# Design review: a minibinder for a Blattabacterium glutamate ligase domain

The surface covered by this helical, 76-residue minibinder ran from the target's N-terminal helix, along a loop and across several strands to another helix. It mixed hydrophobic patches with polar and charged side chains. The target was a glutamate ligase domain-containing protein from Blattabacterium cuenoti.

Target sequence: MKDIKKAVEEYVPNNYRSQILIKNNKKIIIDCYNANPTSMIKALIFFNNIKGNKMVILGDMLELGSFSKKEHKKIIFFLEKSYIHMVFLIGSIFFNIDMKTSCKIKKFITKKKFIEWIKKNPIKKIDLILIKGSRKNALENLIYFL

Starting binder: MSEEEKERKELIQEIFKLAEEISKKISELSDDEEAKEIVRQLFIFEYQAVVDGDVEELKDFLKFLKKVLKILEKMQ

Structure prediction before any mutation:
Amino acid sequence: MKDIKKAVEEYVPNNYRSQILIKNNKKIIIDCYNANPTSMIKALIFFNNIKGNKMVILGDMLELGSFSKKEHKKIIFFLEKSYIHMVFLIGSIFFNIDMKTSCKIKKFITKKKFIEWIKKNPIKKIDLILIKGSRKNALENLIYFL
Amino acid sequence: MSEEEKERKELIQEIFKLAEEISKKISELSDDEEAKEIVRQLFIFEYQAVVDGDVEELKDFLKFLKKVLKILEKMQ
């Protein structure tokens, strides 16, 4: 075990983009560097294939121009068909997508509105949480309310 | 599909296979908190490589996984 620990400690990916922490027996992946369609769908596919009660918190994908609505709809469509148990979409772009969604998907126009909601509705029975957004979404501090 | 995309998918499939084998072997050796922390750290490294890594970063991570597996096999 000592040699494995040493090998893991010596492996230092030069990657600021994601971190994991443990809070209240939940694994929380914090990936708050970039939220473009390619990275978003890769993260959601990875996350969807993990067993357990899963939650995602996603921020708006910015700077997509005329493709913005289409790309946000693709993400919502994937999430509806996924095994992800709870979905929180934060931002005006996701909020204003006119698309019928199941009860597992909740939209919040702002981070503040989400924080107000989660304080009244503490999360229970969740094993793994993904928080993904761009730097401009500034979602990393949500960990303090989970 | 481009040759880069095909290479990327092949690397990711191999990474998933090795990461699962390594996690299983570590858990079979020990269930203490040190072993659990090592498994968790390997999990976030896998996420970072698969989600954010380019082909060279995937190759580097695969090389790392092979090193870890070789160490584990010597402990058997």
């Amino acid at each position: 075990m000592k040699d494995i620990k040493k090998a893991v400690e010596e492996y230092v990916p030069n990657n600021y983009r994601s971190q994991i922490l443990i809070k209240n027996n939940k694994k929380i992946i914090i990936d708050c560097y970039n939220a473009n369609p390619t990275s978003m769908i890769k993260a959601l596919i990875f996350f969807n294939n993990i067993k357990g009660n899963k939650m995602v918190i996603l921020g708006d994908m910015l700077e997509l121009g005329s493709f913005s609505k289409k790309e946000h709809k693709k993400i919502i469509f994937f999430l509806e068909k996924s095994y992800i148990h709870m979905v929180f979409l934060i931002g005006s772009i996701f909020f204003n997508i006119d698309m019928k969604t199941s009860c597992k998907i909740k939209k919040f126009i702002t981070k503040k509105k989400f924080i107000e909601w989660i304080k009244k509705n503490p999360i229970k029975k969740i094993d793994l949480i993904l928080i993904k957004g761009s730097r401009k979404n500034a979602l990393e501090n949500l960990i303090y309310f989970l | 599909m481009s040759e880069e995309e095909k290479e990327r998918k092949e690397l990711i499939q191999e990474i998933f296979k090795l990461a699962e084998e390594i996690s299983k072997k570590i858990s079979e050796l020990s269930d203490d908190e040190e072993a659990k922390e090592i498994v968790r750290q390997l999990f976030i490294f896998e996420y970072q490589a698969v989600v954010d890594g380019d082909v060279e970063e995937l190759k580097d991570f695969l090389k790392f996984l092979k090193k870890v597996l070789k160490i584990l096999e010597k402990m058997q």

All structures and effects on binding were computational predictions, with nothing measured. Each step made substitutions in the reference, meaning the best binder so far, and was judged against it.

## Step 1: I38V+F43Y+F61M

In the binder's second helix, I38 touched target M1, I4 and K5, while F43 sat among target I20, I29, F46, I50 and L128. Third-helix F61 met target Y11. Here the substitutions sharply lowered predicted binding. No reliable bound arrangement emerged. Burying a hydroxyl among hydrophobic residues may have hurt, but the three effects could not be separated. The starting binder remained the reference.

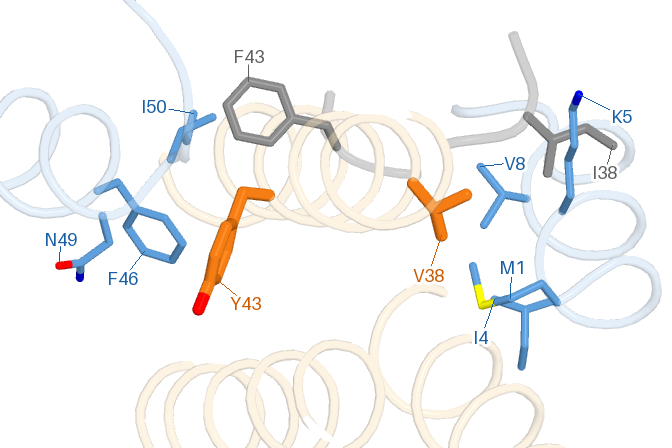
F43Y and I38V, with old side chains gray, new ones orange, and target residues including I4, K5, F46 and I50 blue. Only one of the repeated predictions is pictured each time, with dashes for its possible hydrogen bonds; the text goes by what most predictions agree on, which may be fewer bonds.

## Step 2: R40A

Binder R40, in the second helix, lay against target I22 and K27. The R40A substitution greatly enhanced predicted affinity and became the reference. Alanine still touched I22, and contacts appeared elsewhere: binder V51 met target F46, while binder D52 packed against target Y16 and binder E57 hydrogen-bonded to it. Removing a bulky positive side chain beside a lysine probably let the helix settle better.

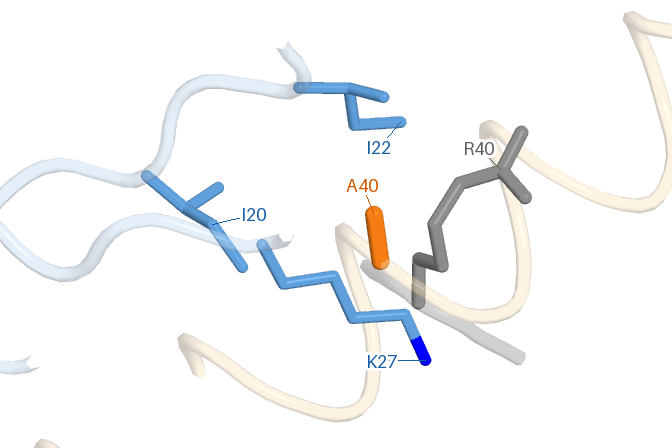
R40A beside target I20, I22 and K27.

## Step 3: V51L+E57I+L72Y

Second-helix V51 touched target K42, A43 and F46. In the binder's third helix, E57 hydrogen-bonded to target N14 and Y16, and L72 met target I4. Predicted affinity after these substitutions was greatly reduced. The variant could not be placed with confidence. Isoleucine cannot make those side-chain hydrogen bonds, although crowding by either enlarged residue was also plausible.

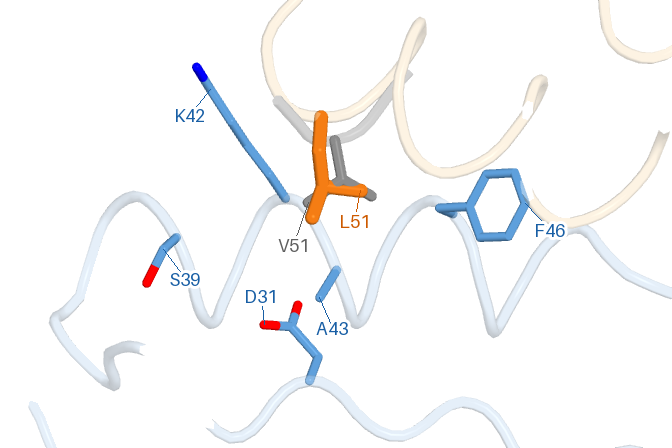
V51L near target S39, K42, A43 and F46.

## Step 4: I44V

Midway along the binder's second helix, I44 covered target strand residues S18, Q19, I20 and I29. In sum, I44V was a large predicted setback. Valine reached only I20, which binder F43 no longer touched. Losing a single methylene apparently left the side chain too short to pack across the strands.

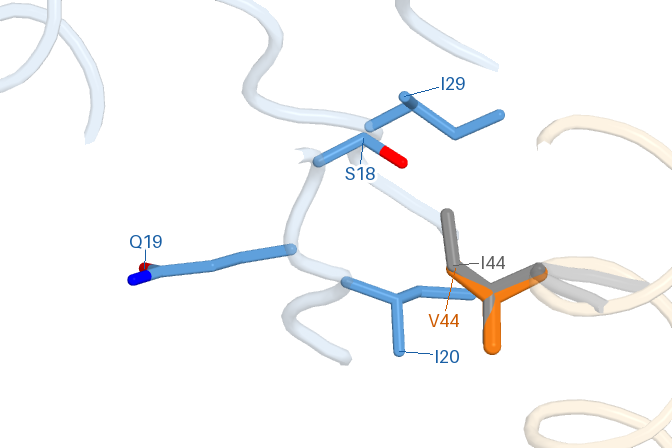
I44V against target S18, Q19, I20 and I29.

## Step 5: E34N

Early in the binder's second helix, E34 lay against target K5 and formed a salt bridge with it. Here E34N lowered predicted binding. Asparagine only grazed K5, and more distant contacts disappeared, including the salt bridge from binder E20 to target K51. Loss of the negative charge was the likely cause.

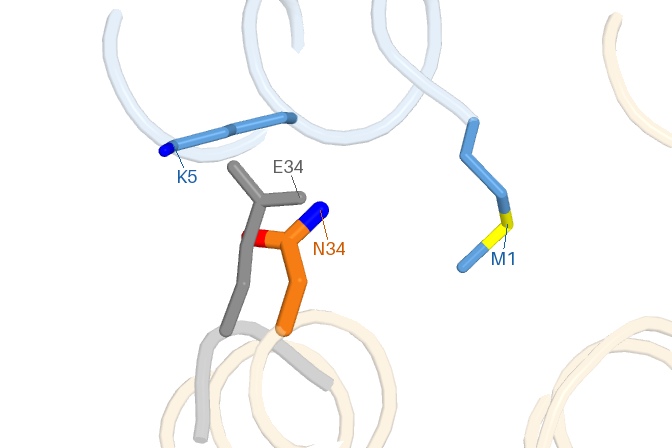
E34N near target M1 and K5.

## Step 6: I26F

Binder I26, in the first helix, touched target M1. The I26F substitution reduced modelled affinity. The ring reached both M1 and I4 of the target, but binder A40 lost target I22 and binder I44 lost target I29. Extra bulk may have favored packing on the target's N-terminal helix at the expense of its strands.

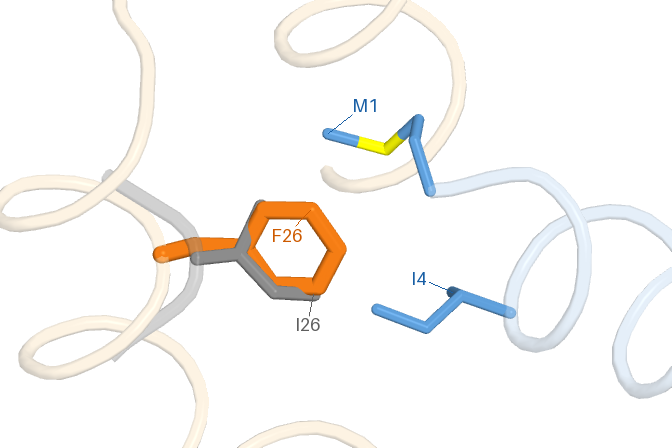
I26F beside target M1 and I4.

## Step 7: E57D

Binder E57 rested on target N14 and hydrogen-bonded to both N14 and Y16 in that loop. Computed affinity after E57D was essentially unchanged, so the reference kept glutamate. Aspartate preserved the hydrogen bonds without the packing, suggesting that the carboxylate mattered more than side-chain length.

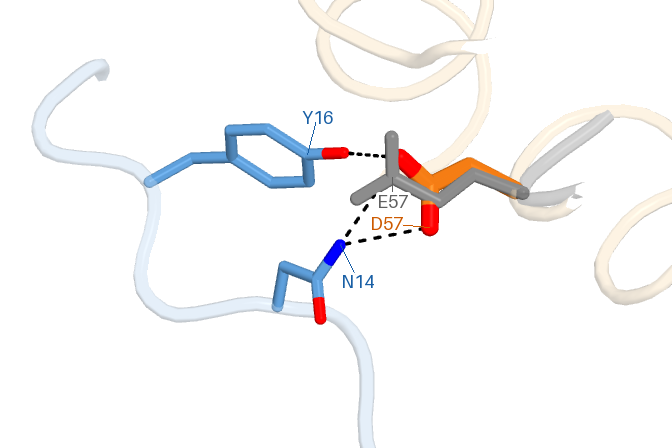
E57D with target N14 and Y16.

## Step 8: E20D+V50F+L72F

First-helix E20 formed a salt bridge with target K51, second-helix V50 touched target F46, and binder L72 met target I4. Overall, the combination was a predicted setback. F50 spread over target K42, I45 and F46, and F72 kept target I4, but D20 had no lasting partner. The shorter acid may have fallen out of reach, or the rings may have displaced neighbors, since binder I38 lost target I4 and binder V51 lost target F46.

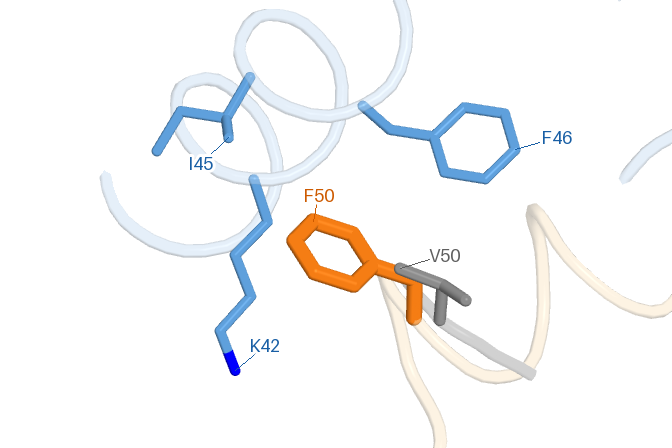
V50F beside target K42, I45 and F46.

## Step 9: F16K+Q41R+F61H

First-helix F16 lay on target F46 and N49, second-helix Q41 on target V8, and third-helix F61 on target Y11. Here the substitutions lowered expected binding. R41 kept its contact and H61 hydrogen-bonded to target Y11, but K16 merely brushed target N49. Lost aromatic packing on target F46 was one plausible cause, though it was not isolated.

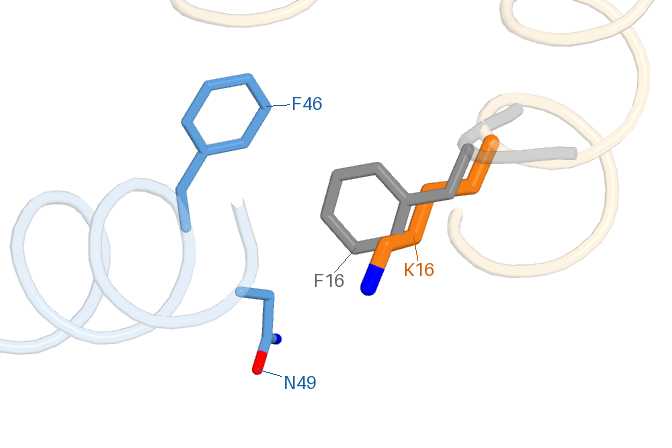
F16K near target F46 and N49.

## Step 10: F43L

Binder F43 occupied the pocket lined by target I20, K27, I29, F46, I50 and L128. The F43L substitution enhanced predicted affinity and joined R40A in the reference. Leucine retained target I20, I29, F46 and I50. The reduced contact did not explain the gain, although a smaller hydrophobic side chain may have fitted with less strain.

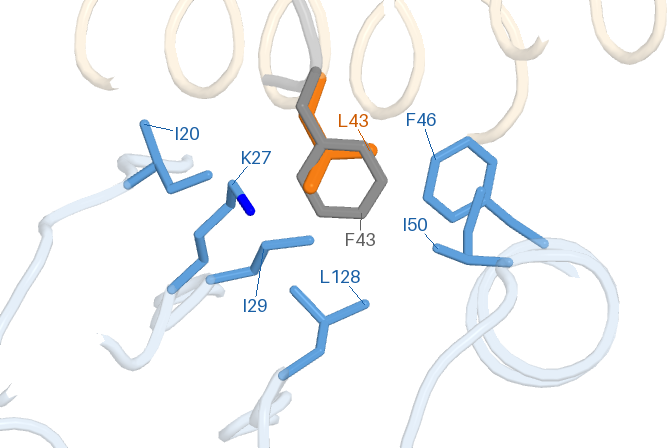
F43L among target I20, K27, I29, F46, I50 and L128.

## Step 11: E20F+A40E+V51D

Binder E20 paired with target K51, binder A40 touched target I20 and I22, and binder V51 met target K42, A43 and F46. Modelled affinity after these substitutions fell steeply. No dependable complex was obtained. The set removed a salt bridge and put acids at two largely nonpolar contacts, any of which could have been responsible.

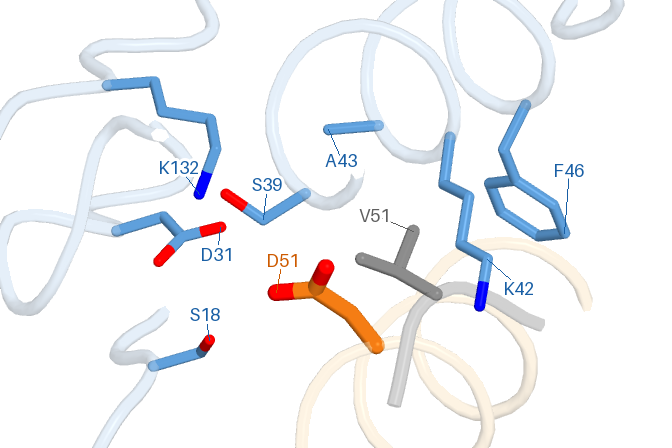
V51D near target D31, K42, A43 and F46.

## Step 12: R8Q

Binder R8, in the first helix, sat near the similarly charged target K42. On balance, R8Q was predicted to be neutral and was not kept. Glutamine made no persistent target contact, and binder V51 lost target F46. Any repulsion relieved was probably minor.

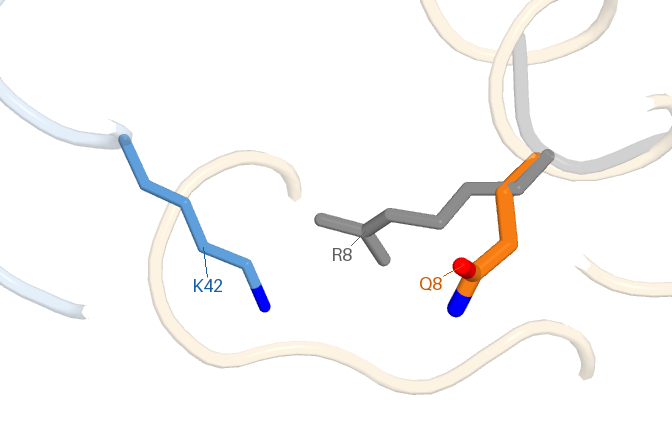
R8Q near target K42.

## Step 13: E46R+Y47R+D52P

In the binder's second helix, E46 touched target F46 and D52 touched target Y16. Between them, Y47 nestled among target S18, I29, D31, A43, F46 and L130, hydrogen-bonding to D31. Here the substitutions drastically lowered predicted binding. The binder's position became uncertain. Losing the tyrosine and introducing a helix-disrupting proline were both credible causes.

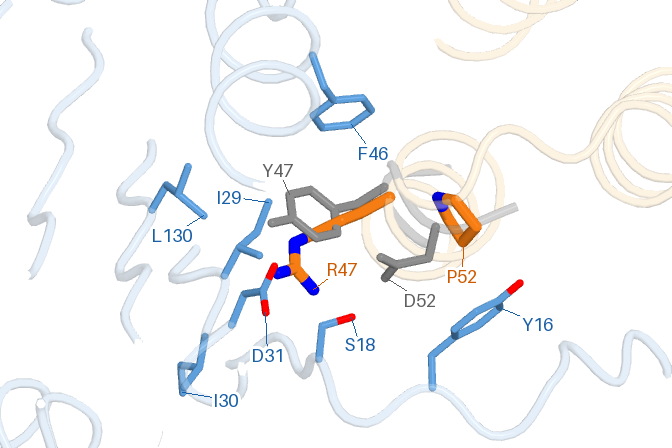
Y47R and D52P, superimposed on the reference's pose, near target Y16, I29, D31 and F46.

## Step 14: Y47K

This step changed only binder Y47, which bridged the target's strands and the helix carrying A43 and F46. The Y47K substitution severely reduced computed affinity. No convincing binding mode remained. Although lysine could in principle pair with target D31, the site appeared to need the ring's packing, the hydroxyl's hydrogen bond, or both.

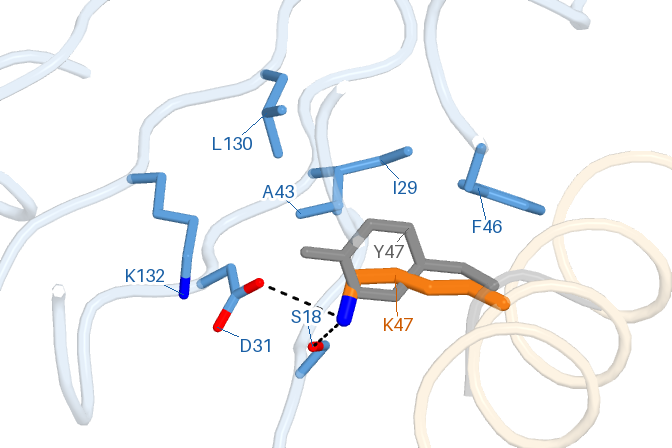
Y47K among target I29, D31, F46, L130 and K132.

## Step 15: E34D+E46Q+I71M

Binder E34 formed a salt bridge with target K5, binder E46 touched target F46, and third-helix I71 met target D3 and I4. Predicted affinity after these substitutions improved, and all three entered the reference. D34 kept the bridge and added packing on K5, Q46 stayed on target F46, and M71 also reached target A7. Binder Q48 gained a hydrogen bond to target S18, while binder K67 lost its salt bridge to target E10. Closer packing along the target's N-terminal helix may have helped, but no single substitution could be credited.

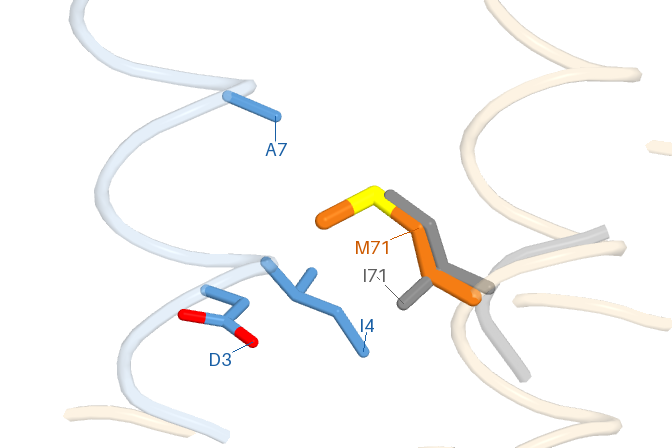
I71M beside target D3, I4 and A7.

## Step 16: I44Q

Binder I44 now lay across target S18, Q19 and I20. In summary, I44Q was a computed setback. Glutamine touched target Y16 and I20 and hydrogen-bonded to the S18 backbone, while binder Q48 lost its own bond to that backbone and gained one to target N15. As with valine, incomplete packing along the strand was a likely cost, which the rearranged bonds did not appear to offset.

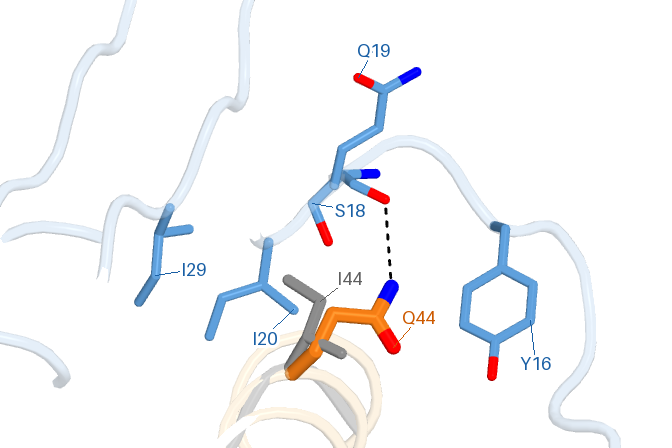
I44Q with target Y16, S18, Q19 and I20.

## Step 17: I38W+Y47M+D52N

Binder I38 touched target M1, I4 and K5, binder Y47 filled its pocket beside target D31, and binder D52 lay on target Y16, near that same acid. Here the substitutions greatly lowered modelled binding. No trustworthy placement was found. Losing tyrosine was a likely contributor, given Y47K, although the bulky tryptophan could also have interfered.

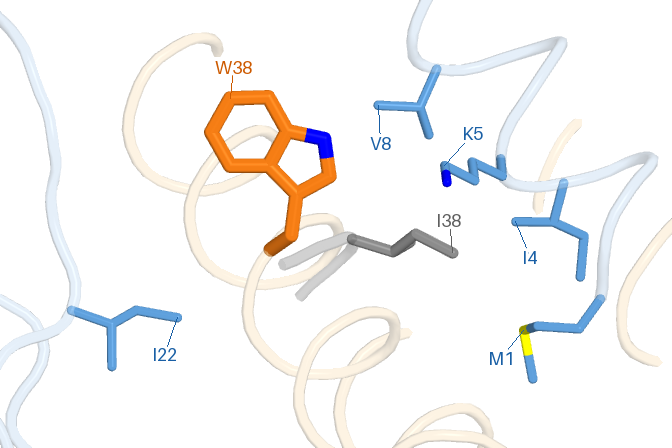
I38W, superimposed on the reference's pose, near target M1, I4, K5 and V8.

## What the target wanted from a binder

The best design carried R40A+F43L+E34D+E46Q+I71M. Its interface was confidently modelled, and its predicted binding was far better than the starting binder's.

Final binder: MSEEEKERKELIQEIFKLAEEISKKISELSDDEDAKEIVAQLLIFQYQAVVDGDVEELKDFLKFLKKVLKMLEKMQ

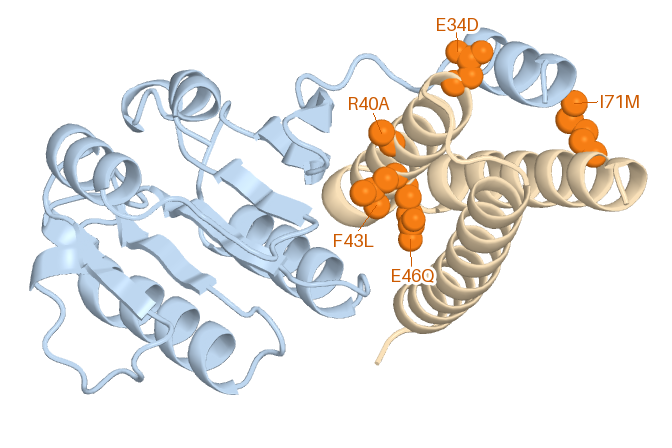
The final complex, with the target pale blue, the binder pale orange and the substituted side chains as orange spheres.

The binder's second helix carried the core of the interface. There the predictions favored tyrosine at 47, hydrogen-bonded to target D31, and isoleucine at 44, lying along the target's strand. They preferred a small alanine over arginine at 40, and leucine over phenylalanine at 43.

Around that core, they favored an acid at binder position 34 facing target K5, and accepted either acid at 57 facing target N14 and Y16. Hydrophobic residues at binder positions 16, 38, 51 and 61 and glutamate at 20 also looked worth retaining, though these were changed only in combinations.

The predictions argued against lysine at 47, valine or glutamine at 44, asparagine at 34 and phenylalanine at 26. Added contacts alone were a poor guide, since a side chain that reached more of the target often came with lost packing elsewhere.